# Reading a nanobody's interface with a PDZ domain protein

The surface our nanobody covers combines an acidic loop bearing a phenylalanine, a loop with basic side chains, and several strand positions with a turn among them. It belongs to a PDZ domain-containing protein from a Gammaproteobacteria bacterium. Every structure and every change in binding here is computed, and none has been checked by measurement.

Target sequence: MAIGLGEKISQHLAGATLADSEDGEFAGVRVTEVEMRSPAWEAGLRKNDLIVSINRERVKNIDDVRKVVSKHSAGVLLQIKRGDSALFLAIR

Starting nanobody: EVQLQASGGGLVQAGGSLRLSCAASRSDTIEWRMGWYRQAPGKQRELVASINYGGKTKYPDSVKGRFAISRDNAENTVYLQMNSLKPEDTAVYYCNTVTLSNRNFWGQGTQVTVSS

Folding the sequences together gives this model.
């Protein structure tokens, strides 16, 4: 299971710890920790969120997240599964 | 909402094979979990195969090694290859998708009958 720090992907994800959840029911990247008042927290990320798409591109693991984020310097729109809800969170 | 259309059922002798298809009406189904369920008369509907976006599959022991689910995201279609069929596989087979909000959508059933 790959684990990564959000700050290694984008300063706007600082404070989040991410883990691959590729073998999960919906495949994506799980947010395992979010530091309160961090950039990730202020963007609306919370512990146990599942990131499933970025700018409408489906992501199944951290490598996908890195690739999509690297293509978009102006900011990204995350699609998140939070329990029984689906949310969009804008970063930046 | 999404519409699912299942096909490919029929009558087959034990030991035979069938391939079921399930076409989805929306292109965004690539974000959803897809699956096949079956229900024999007098029994509860049971999962026989599921597949996530990344291609990870799950099967109950009763069909593992005999059934294979696959998906074609370009065609919005999911397949169930059923091999080494047994009379106890006789059932109505339903395809299903589960949205990110945990909503279930079901296709029309297709009958599979396996004679001994």
């Amino acid at each position: 299971m790959a684990i990564g720090l959000g700050e290694k992907i984008s300063q706007h994800l600082a404070g989040a710890t991410l883990a691959d959840s590729e073998d999960g029911e919906f495949a994506g990247v799980r947010v395992t920790e979010v530091e309160m008042r961090s950039p990730a927290w202020e963007a609306g990320l919370r512990k146990n969120d599942l990131i499933v798409s970025i700018n409408r591109e489906r992501v199944k693991n951290i490598d996908d997240v890195r690739k999509v984020v690297s293509k978009h310097s102006a900011g990204v729109l995350l699609q998140i599964k939070r329990g029984d809800s689906a949310l969009f969170l804008a970063i930046r | 909402e999404v519409q699912l259309q299942a096909s490919g059922g029929g009558l087959v002798q034990a030991g035979g094979s069938l391939r079921l298809s399930c076409a989805a009406s929306r292109s965004d189904t690539i974000e959803w979990r897809m699956g096949w369920y079956r229900q024999a008369p007098g029994k509860q509907r049971e999962l026989v195969a599921s597949i996530n976006y990344g291609g990870k599959t799950k099967y109950p022991d009763s069909v593992k090694g005999r059934f294979a689910i696959s998906r074609d995201n370009a065609e919005n279609t999911v397949y169930l290859q059923m091999n080494s069929l047994k009379p106890e596989d006789t059932a109505v087979y339903y395809c299903n998708t589960v949205t990110l909000s945990n909503r279930n959508f079901w296709g029309q059933g297709t009958q599979v009958t396996v004679s001994s």

Numbering runs sequentially along each chain, without an antibody scheme. Each variant is built on, and compared with, the best design so far, which we call the incumbent.

## Glu31Leu/Asn52Arg

Does binding rise after Glu31Leu/Asn52Arg? No, it is predicted to fall sharply. In the starting binder, Glu31 of CDR1 rests against target Arg58, and Asn52 of CDR2 hydrogen-bonds to the backbone of target Glu22 and Gly24. The variant cannot be placed reliably, and we cannot divide the blame between the edits.

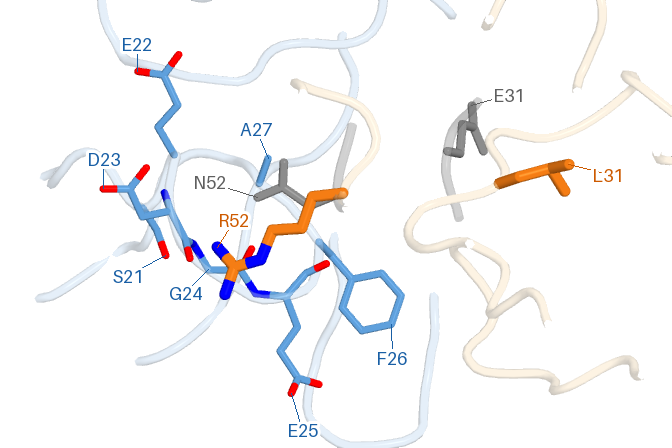
Glu31Leu/Asn52Arg overlaid on the earlier pose near target Glu22, Gly24 and Phe26, with old side chains gray, new ones orange and target residues blue. The close-ups each come from a single predicted structure, whose polar contacts are dashed; some don't hold up in repeat predictions, and the text doesn't count them.

## Arg33Gly

Is Arg33Gly an improvement on the incumbent? No, it is a large predicted step backward. The binder's Arg33, in CDR1, lies against target Glu25 and forms a salt bridge with it. Glycine offers neither bulk nor charge, which probably explains why no dependable pose emerges.

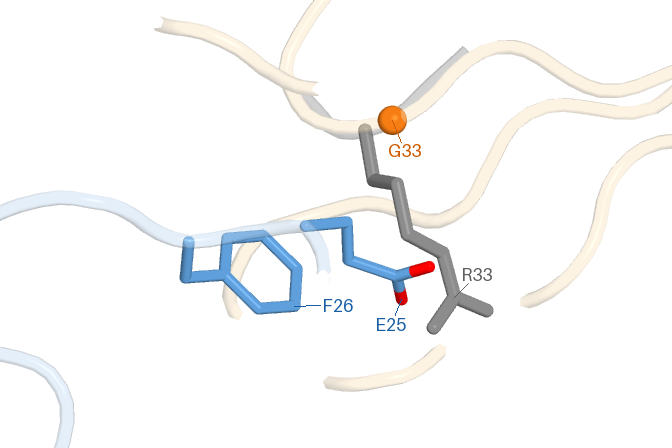
Arg33Gly with target Glu25 and Phe26.

## Glu31Asp

Should we worry that Glu31Asp might harm binding? Yes, binding is predicted to worsen. Aspartate keeps the charge but only grazes target Arg58, presumably because it is shorter. New contacts elsewhere, from binder Trp32 to target Phe26 and Arg58 and from binder Leu100 to target Lys81, do not compensate.

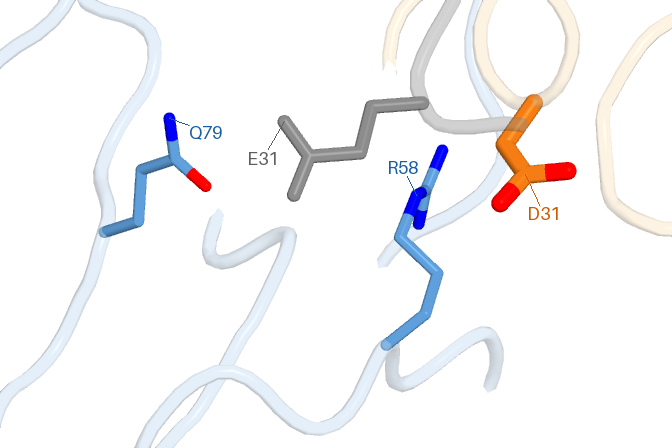
Glu31Asp with target Arg58 and Gln79.

## Asn52Asp

Does Asn52Asp weaken binding? Yes, greatly, according to the prediction, and the pose becomes uncertain. Asparagine can donate hydrogen bonds to the target backbone at Glu22 and Gly24. Aspartate has nearly the same shape, but it cannot donate, and it brings negative charge to an acidic loop. Either difference could be responsible.

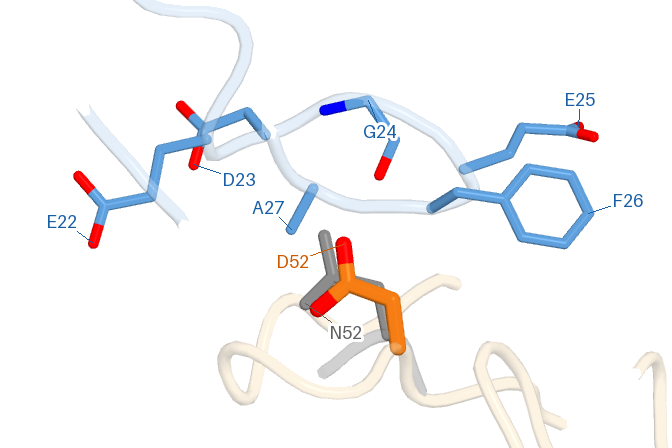
Asn52Asp overlaid on the earlier pose, beside target Glu22 through Ala27.

## Thr99Gln/Leu100Val

What does Thr99Gln/Leu100Val do to affinity? It lowers predicted affinity steeply, leaving no settled pose. In the incumbent's CDR3, Thr99 only brushes target Phe26, while Leu100 nestles against target Phe26, Val52 and Gln79 and hydrogen-bonds through its backbone to Lys81. Valine may be too short for this spot, though the glutamine could also be at fault.

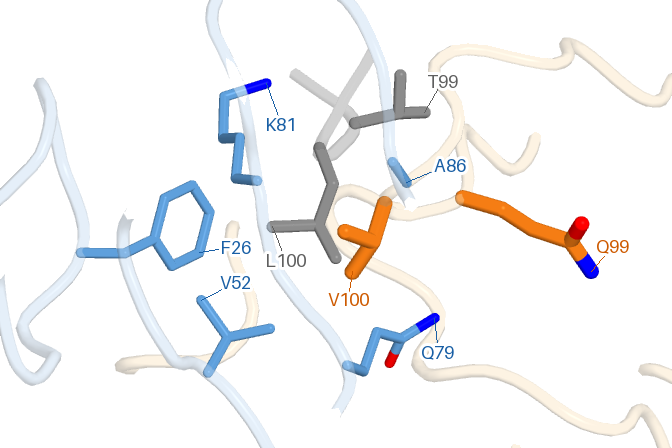
Thr99Gln/Leu100Val with target Phe26, Val52, Gln79 and Lys81.

## Asn102Thr

Is binding worse or better with Asn102Thr? It is predicted to be much worse. The binder's Asn102, in CDR3, hydrogen-bonds to target Lys81 and Asp84, a job suited to an amide that both donates and accepts. Threonine's hydroxyl probably lacks the reach and geometry, and the variant finds no convincing placement.

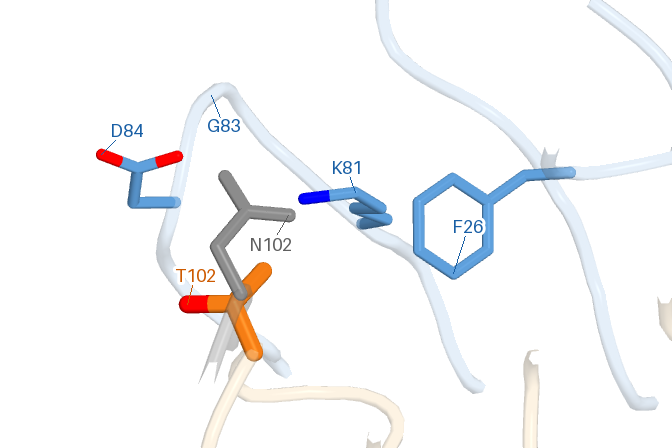
Asn102Thr with target Lys81 and Asp84.

## Arg33Tyr

Does binding rise after Arg33Tyr? No, the prediction is that it falls. Tyrosine still leans on target Glu25 but loses the salt bridge. Binder Trp32 gains contact with target Phe26, and binder Lys56 pairs with target Asp23, without making up the loss. Set beside the glycine result, this suggests that both bulk and positive charge count at position 33.

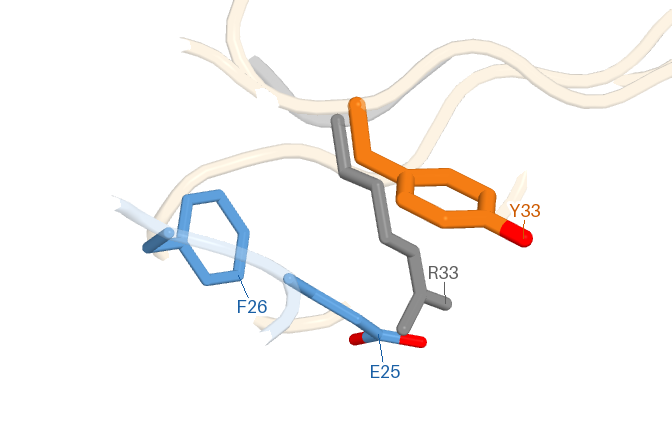
Arg33Tyr with target Glu25 and Phe26.

## Glu31Asp/Gly54Ser

Does Glu31Asp/Gly54Ser improve on the incumbent? No, it is predicted to be far behind, with no trustworthy pose. The binder's Gly54, in CDR2, lightly touches target Ala27 and Lys60. Glu31Asp alone cost less, so the serine seems to add damage, perhaps by crowding this spot.

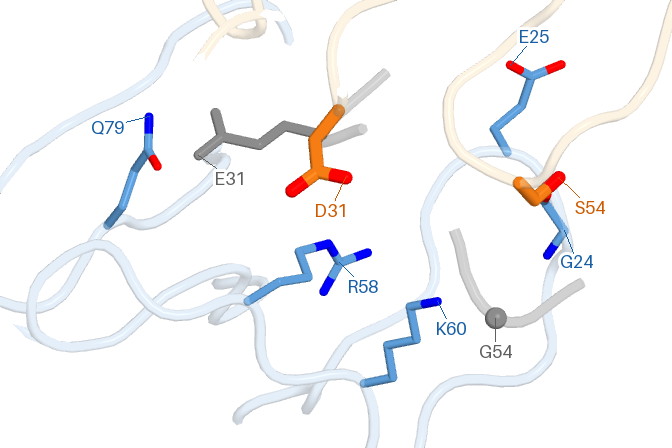
Glu31Asp/Gly54Ser with target Gly24, Glu25, Arg58 and Lys60.

## Val98Arg/Leu100Val

Is there reason to fear Val98Arg/Leu100Val? Yes, predicted binding deteriorates badly, and the pose is unresolved. Both original CDR3 side chains touch target Phe26. Putting a charge at one position and shortening the other plausibly spoils the nonpolar cover over that ring, though neither edit is isolated.

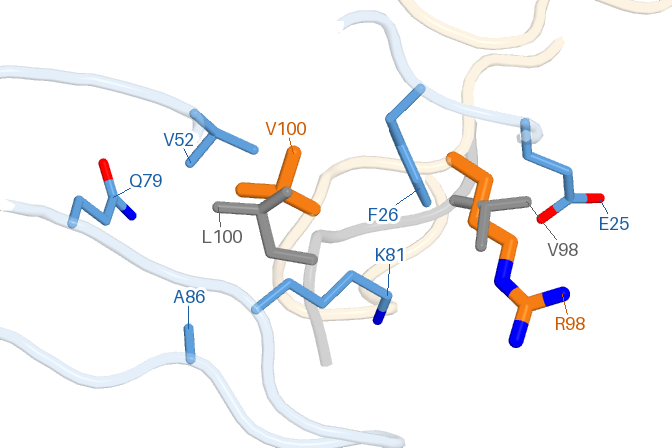
Val98Arg/Leu100Val with target Glu25, Phe26 and Val52.

## Tyr53Trp/Ser101Leu

Does Tyr53Trp/Ser101Leu weaken binding? Yes, the computed loss is large. The binder's Tyr53, in CDR2, lies along target Arg58 and Lys60, and its Ser101, in CDR3, skims target Asp84, Ser85 and Ala86. Both replacements are bigger and more hydrophobic, and either might fit poorly, but there is no reliable pose to tell us.

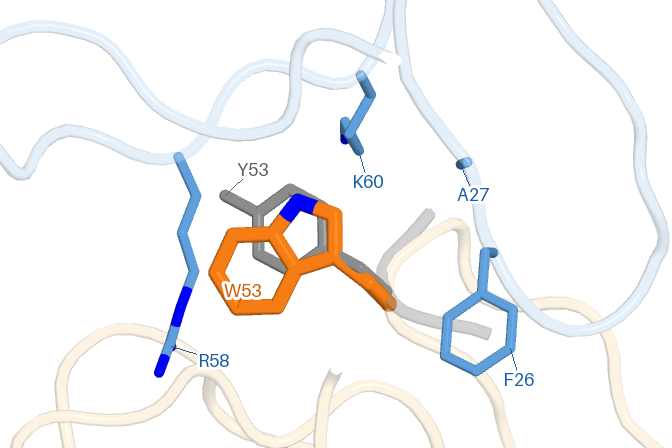
Tyr53Trp with target Phe26, Ala27, Arg58 and Lys60.

## Lys56His/Ser101Glu

What does Lys56His/Ser101Glu do to affinity? It raises predicted affinity, and this variant becomes the incumbent. His56, in CDR2, sits against target Asp23 as the lysine did. Glu101 makes only glancing contact with target Asp84 and Ala86, while binder Leu100 now also meets Ala86. These small shifts do not tell us which edit helps.

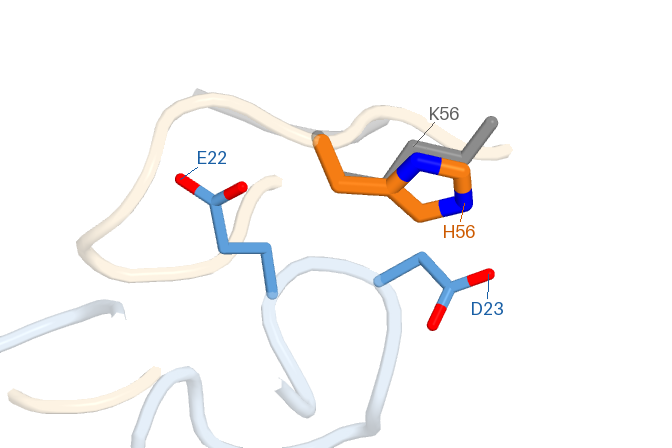
Lys56His with target Glu22 and Asp23.

## His56Lys

Is binding worse or better with His56Lys? Much worse, by prediction. Lysine still touches target Asp23, binder Lys58 gains a salt bridge to target Glu25, and binder Glu101 settles against target Ala86, so the contacts do not explain the drop. Still, this reversal isolates position 56: with Glu101 present, histidine is strongly preferred, although lysine looks like the natural partner for an aspartate.

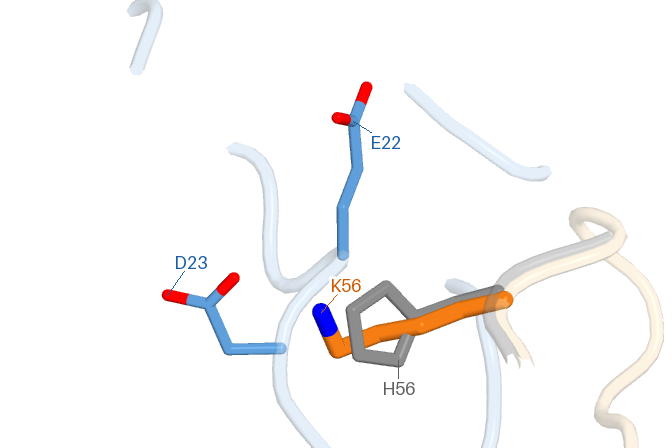
His56Lys with target Glu22 and Asp23.

## Ile30Pro/Leu100Lys

Does binding rise after Ile30Pro/Leu100Lys? No, it drops heavily in the prediction, and no firm pose remains. The binder's Ile30 has no steady target contact, whereas Leu100 lies among target Phe26, Val52 and Ala86. Lysine's charge probably suits that nonpolar patch badly, but proline could also distort CDR1.

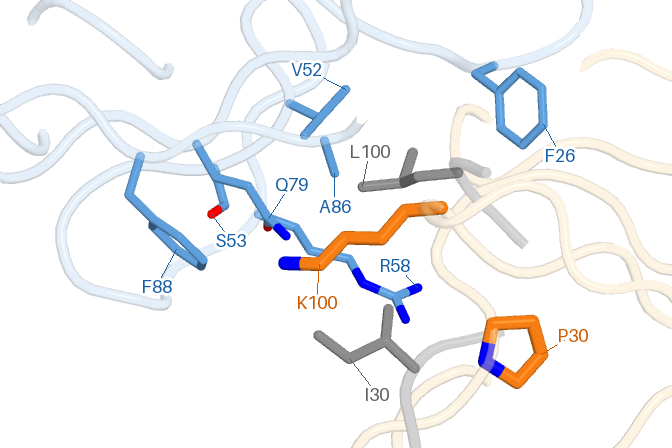
Ile30Pro/Leu100Lys overlaid on the earlier pose, near target Phe26, Val52, Arg58 and Ala86.

## Asn52Ile/Leu100Ile

Is Asn52Ile/Leu100Ile an advance on the incumbent? No, it is a major predicted setback, and its placement is unclear. At binder position 52, an isoleucine side chain cannot hydrogen-bond to the target backbone. At 100, it stays hydrophobic but branches closer to the main chain than leucine does. Either change could account for the result.

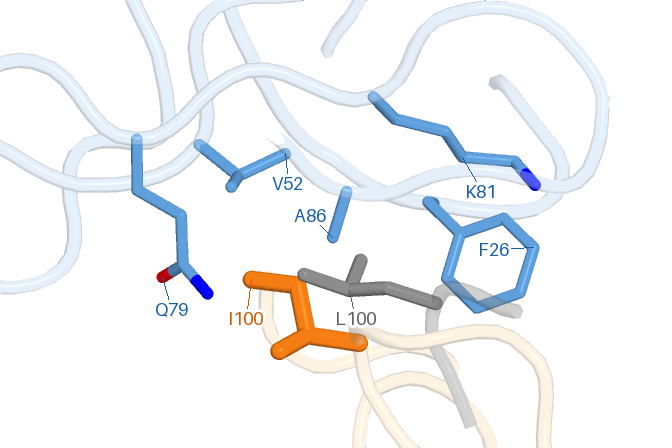
Leu100Ile overlaid on the earlier pose, near target Phe26, Val52 and Ala86.

## Leu100Val/Glu101Arg

Should Leu100Val/Glu101Arg make us nervous? Yes, binding is expected to suffer severely, with no credible pose. The edits shorten the binder's leucine and reverse a charge beside target Asp84 and Ala86. Every variant replacing Leu100 so far has fared badly, which points to that residue, although each carries a second edit.

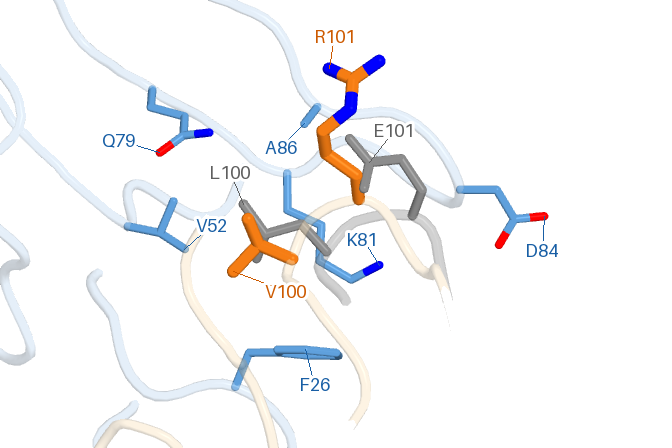
Leu100Val/Glu101Arg overlaid on the earlier pose, near target Phe26, Val52, Asp84 and Ala86.

## His56Lys/Asn102Ile

Does His56Lys/Asn102Ile weaken binding? Yes, it is modelled as far weaker, and the pose is in doubt. Isoleucine cannot supply the side-chain hydrogen bonds to target Lys81 and Asp84. But His56Lys is already very costly alone, so we learn little about position 102.

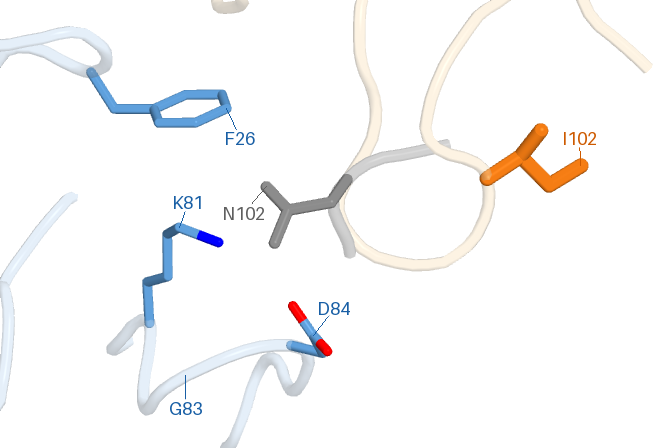
Asn102Ile overlaid on the earlier pose, near target Lys81 and Asp84.

## Gly54Leu

What does Gly54Leu do to affinity? It cuts predicted affinity drastically, and the binder has no clear placement. Glycine sits just within reach of target Ala27 and Lys60. As with serine, there may be no room for a side chain, or CDR2 may need glycine's backbone freedom.

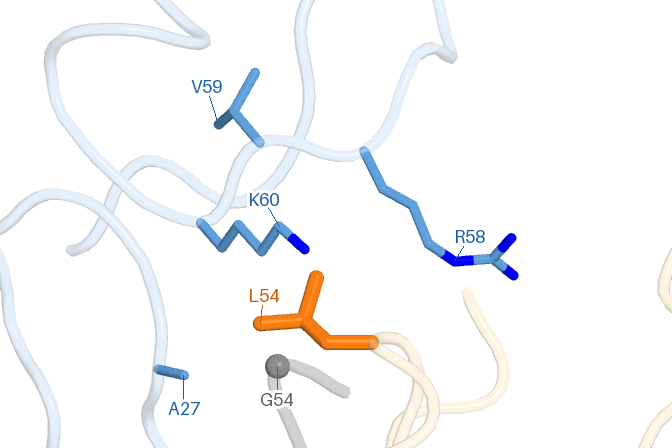
Gly54Leu with target Ala27, Arg58, Val59 and Lys60.

## Tyr53Gln

Is binding worse or better with Tyr53Gln? It is predicted to be better, and the edit is kept. Tyrosine rested on target Arg58. Glutamine instead lies against target Phe26 and Ala27, hydrogen-bonds to the Ala27 backbone, and bonds to Arg58 through its own backbone. Binder Asn52 gains contact with target Ala27, and binder Glu101 with target Ser85, while binder Glu31 loses a backbone hydrogen bond to Arg58. A slim, flexible amide apparently fits this loop better than a ring.

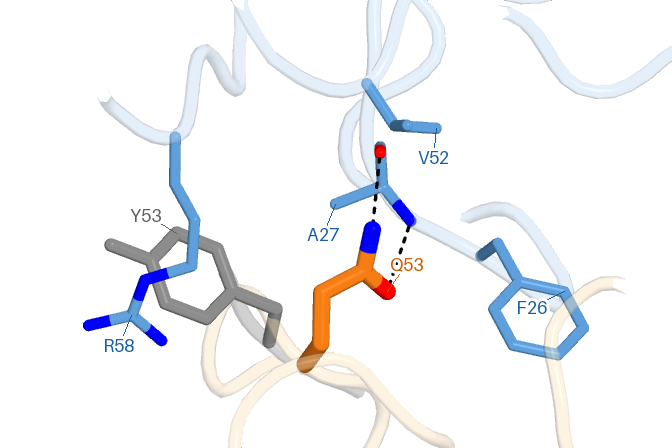
Tyr53Gln with target Phe26, Ala27, Val52 and Arg58.

## What this target wants

The best design carries Tyr53Gln/Lys56His/Ser101Glu. It is predicted to bind far better than the start, with moderate confidence in the modelled interface.

Final nanobody: EVQLQASGGGLVQAGGSLRLSCAASRSDTIEWRMGWYRQAPGKQRELVASINQGGHTKYPDSVKGRFAISRDNAENTVYLQMNSLKPEDTAVYYCNTVTLENRNFWGQGTQVTVSS

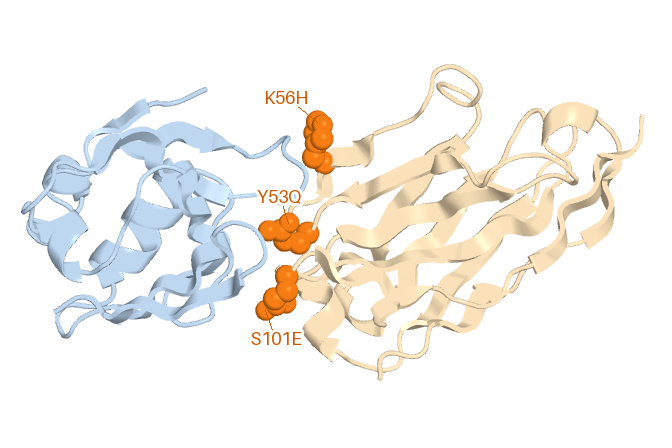
The final complex, with the target pale blue, the binder pale orange and the side chains changed from the start shown as orange spheres.

Along the target's acidic loop, the predictions favor a binder with arginine at 33 to pair with Glu25, neutral amides at 52 and 53 to hydrogen-bond to the backbone, and histidine at 56 against Asp23. They also favor glycine at 54, and glutamate over aspartate at 31.

In CDR3, they favor keeping the nonpolar Val98 and Leu100 against target Phe26, with the leucine also reaching Val52 and Ala86, though neither was edited alone. Binder Asn102 supplies the hydrogen bonds to target Lys81 and Asp84. Glu101 is compatible with the interface, but its own benefit is unproven.

The changes to avoid, by these predictions, are removing the charge at 33, placing an acid at 52, adding a side chain at 54, restoring lysine at 56 alongside Glu101, and giving up the amide at 102. Even swaps that look conservative can be costly on this surface.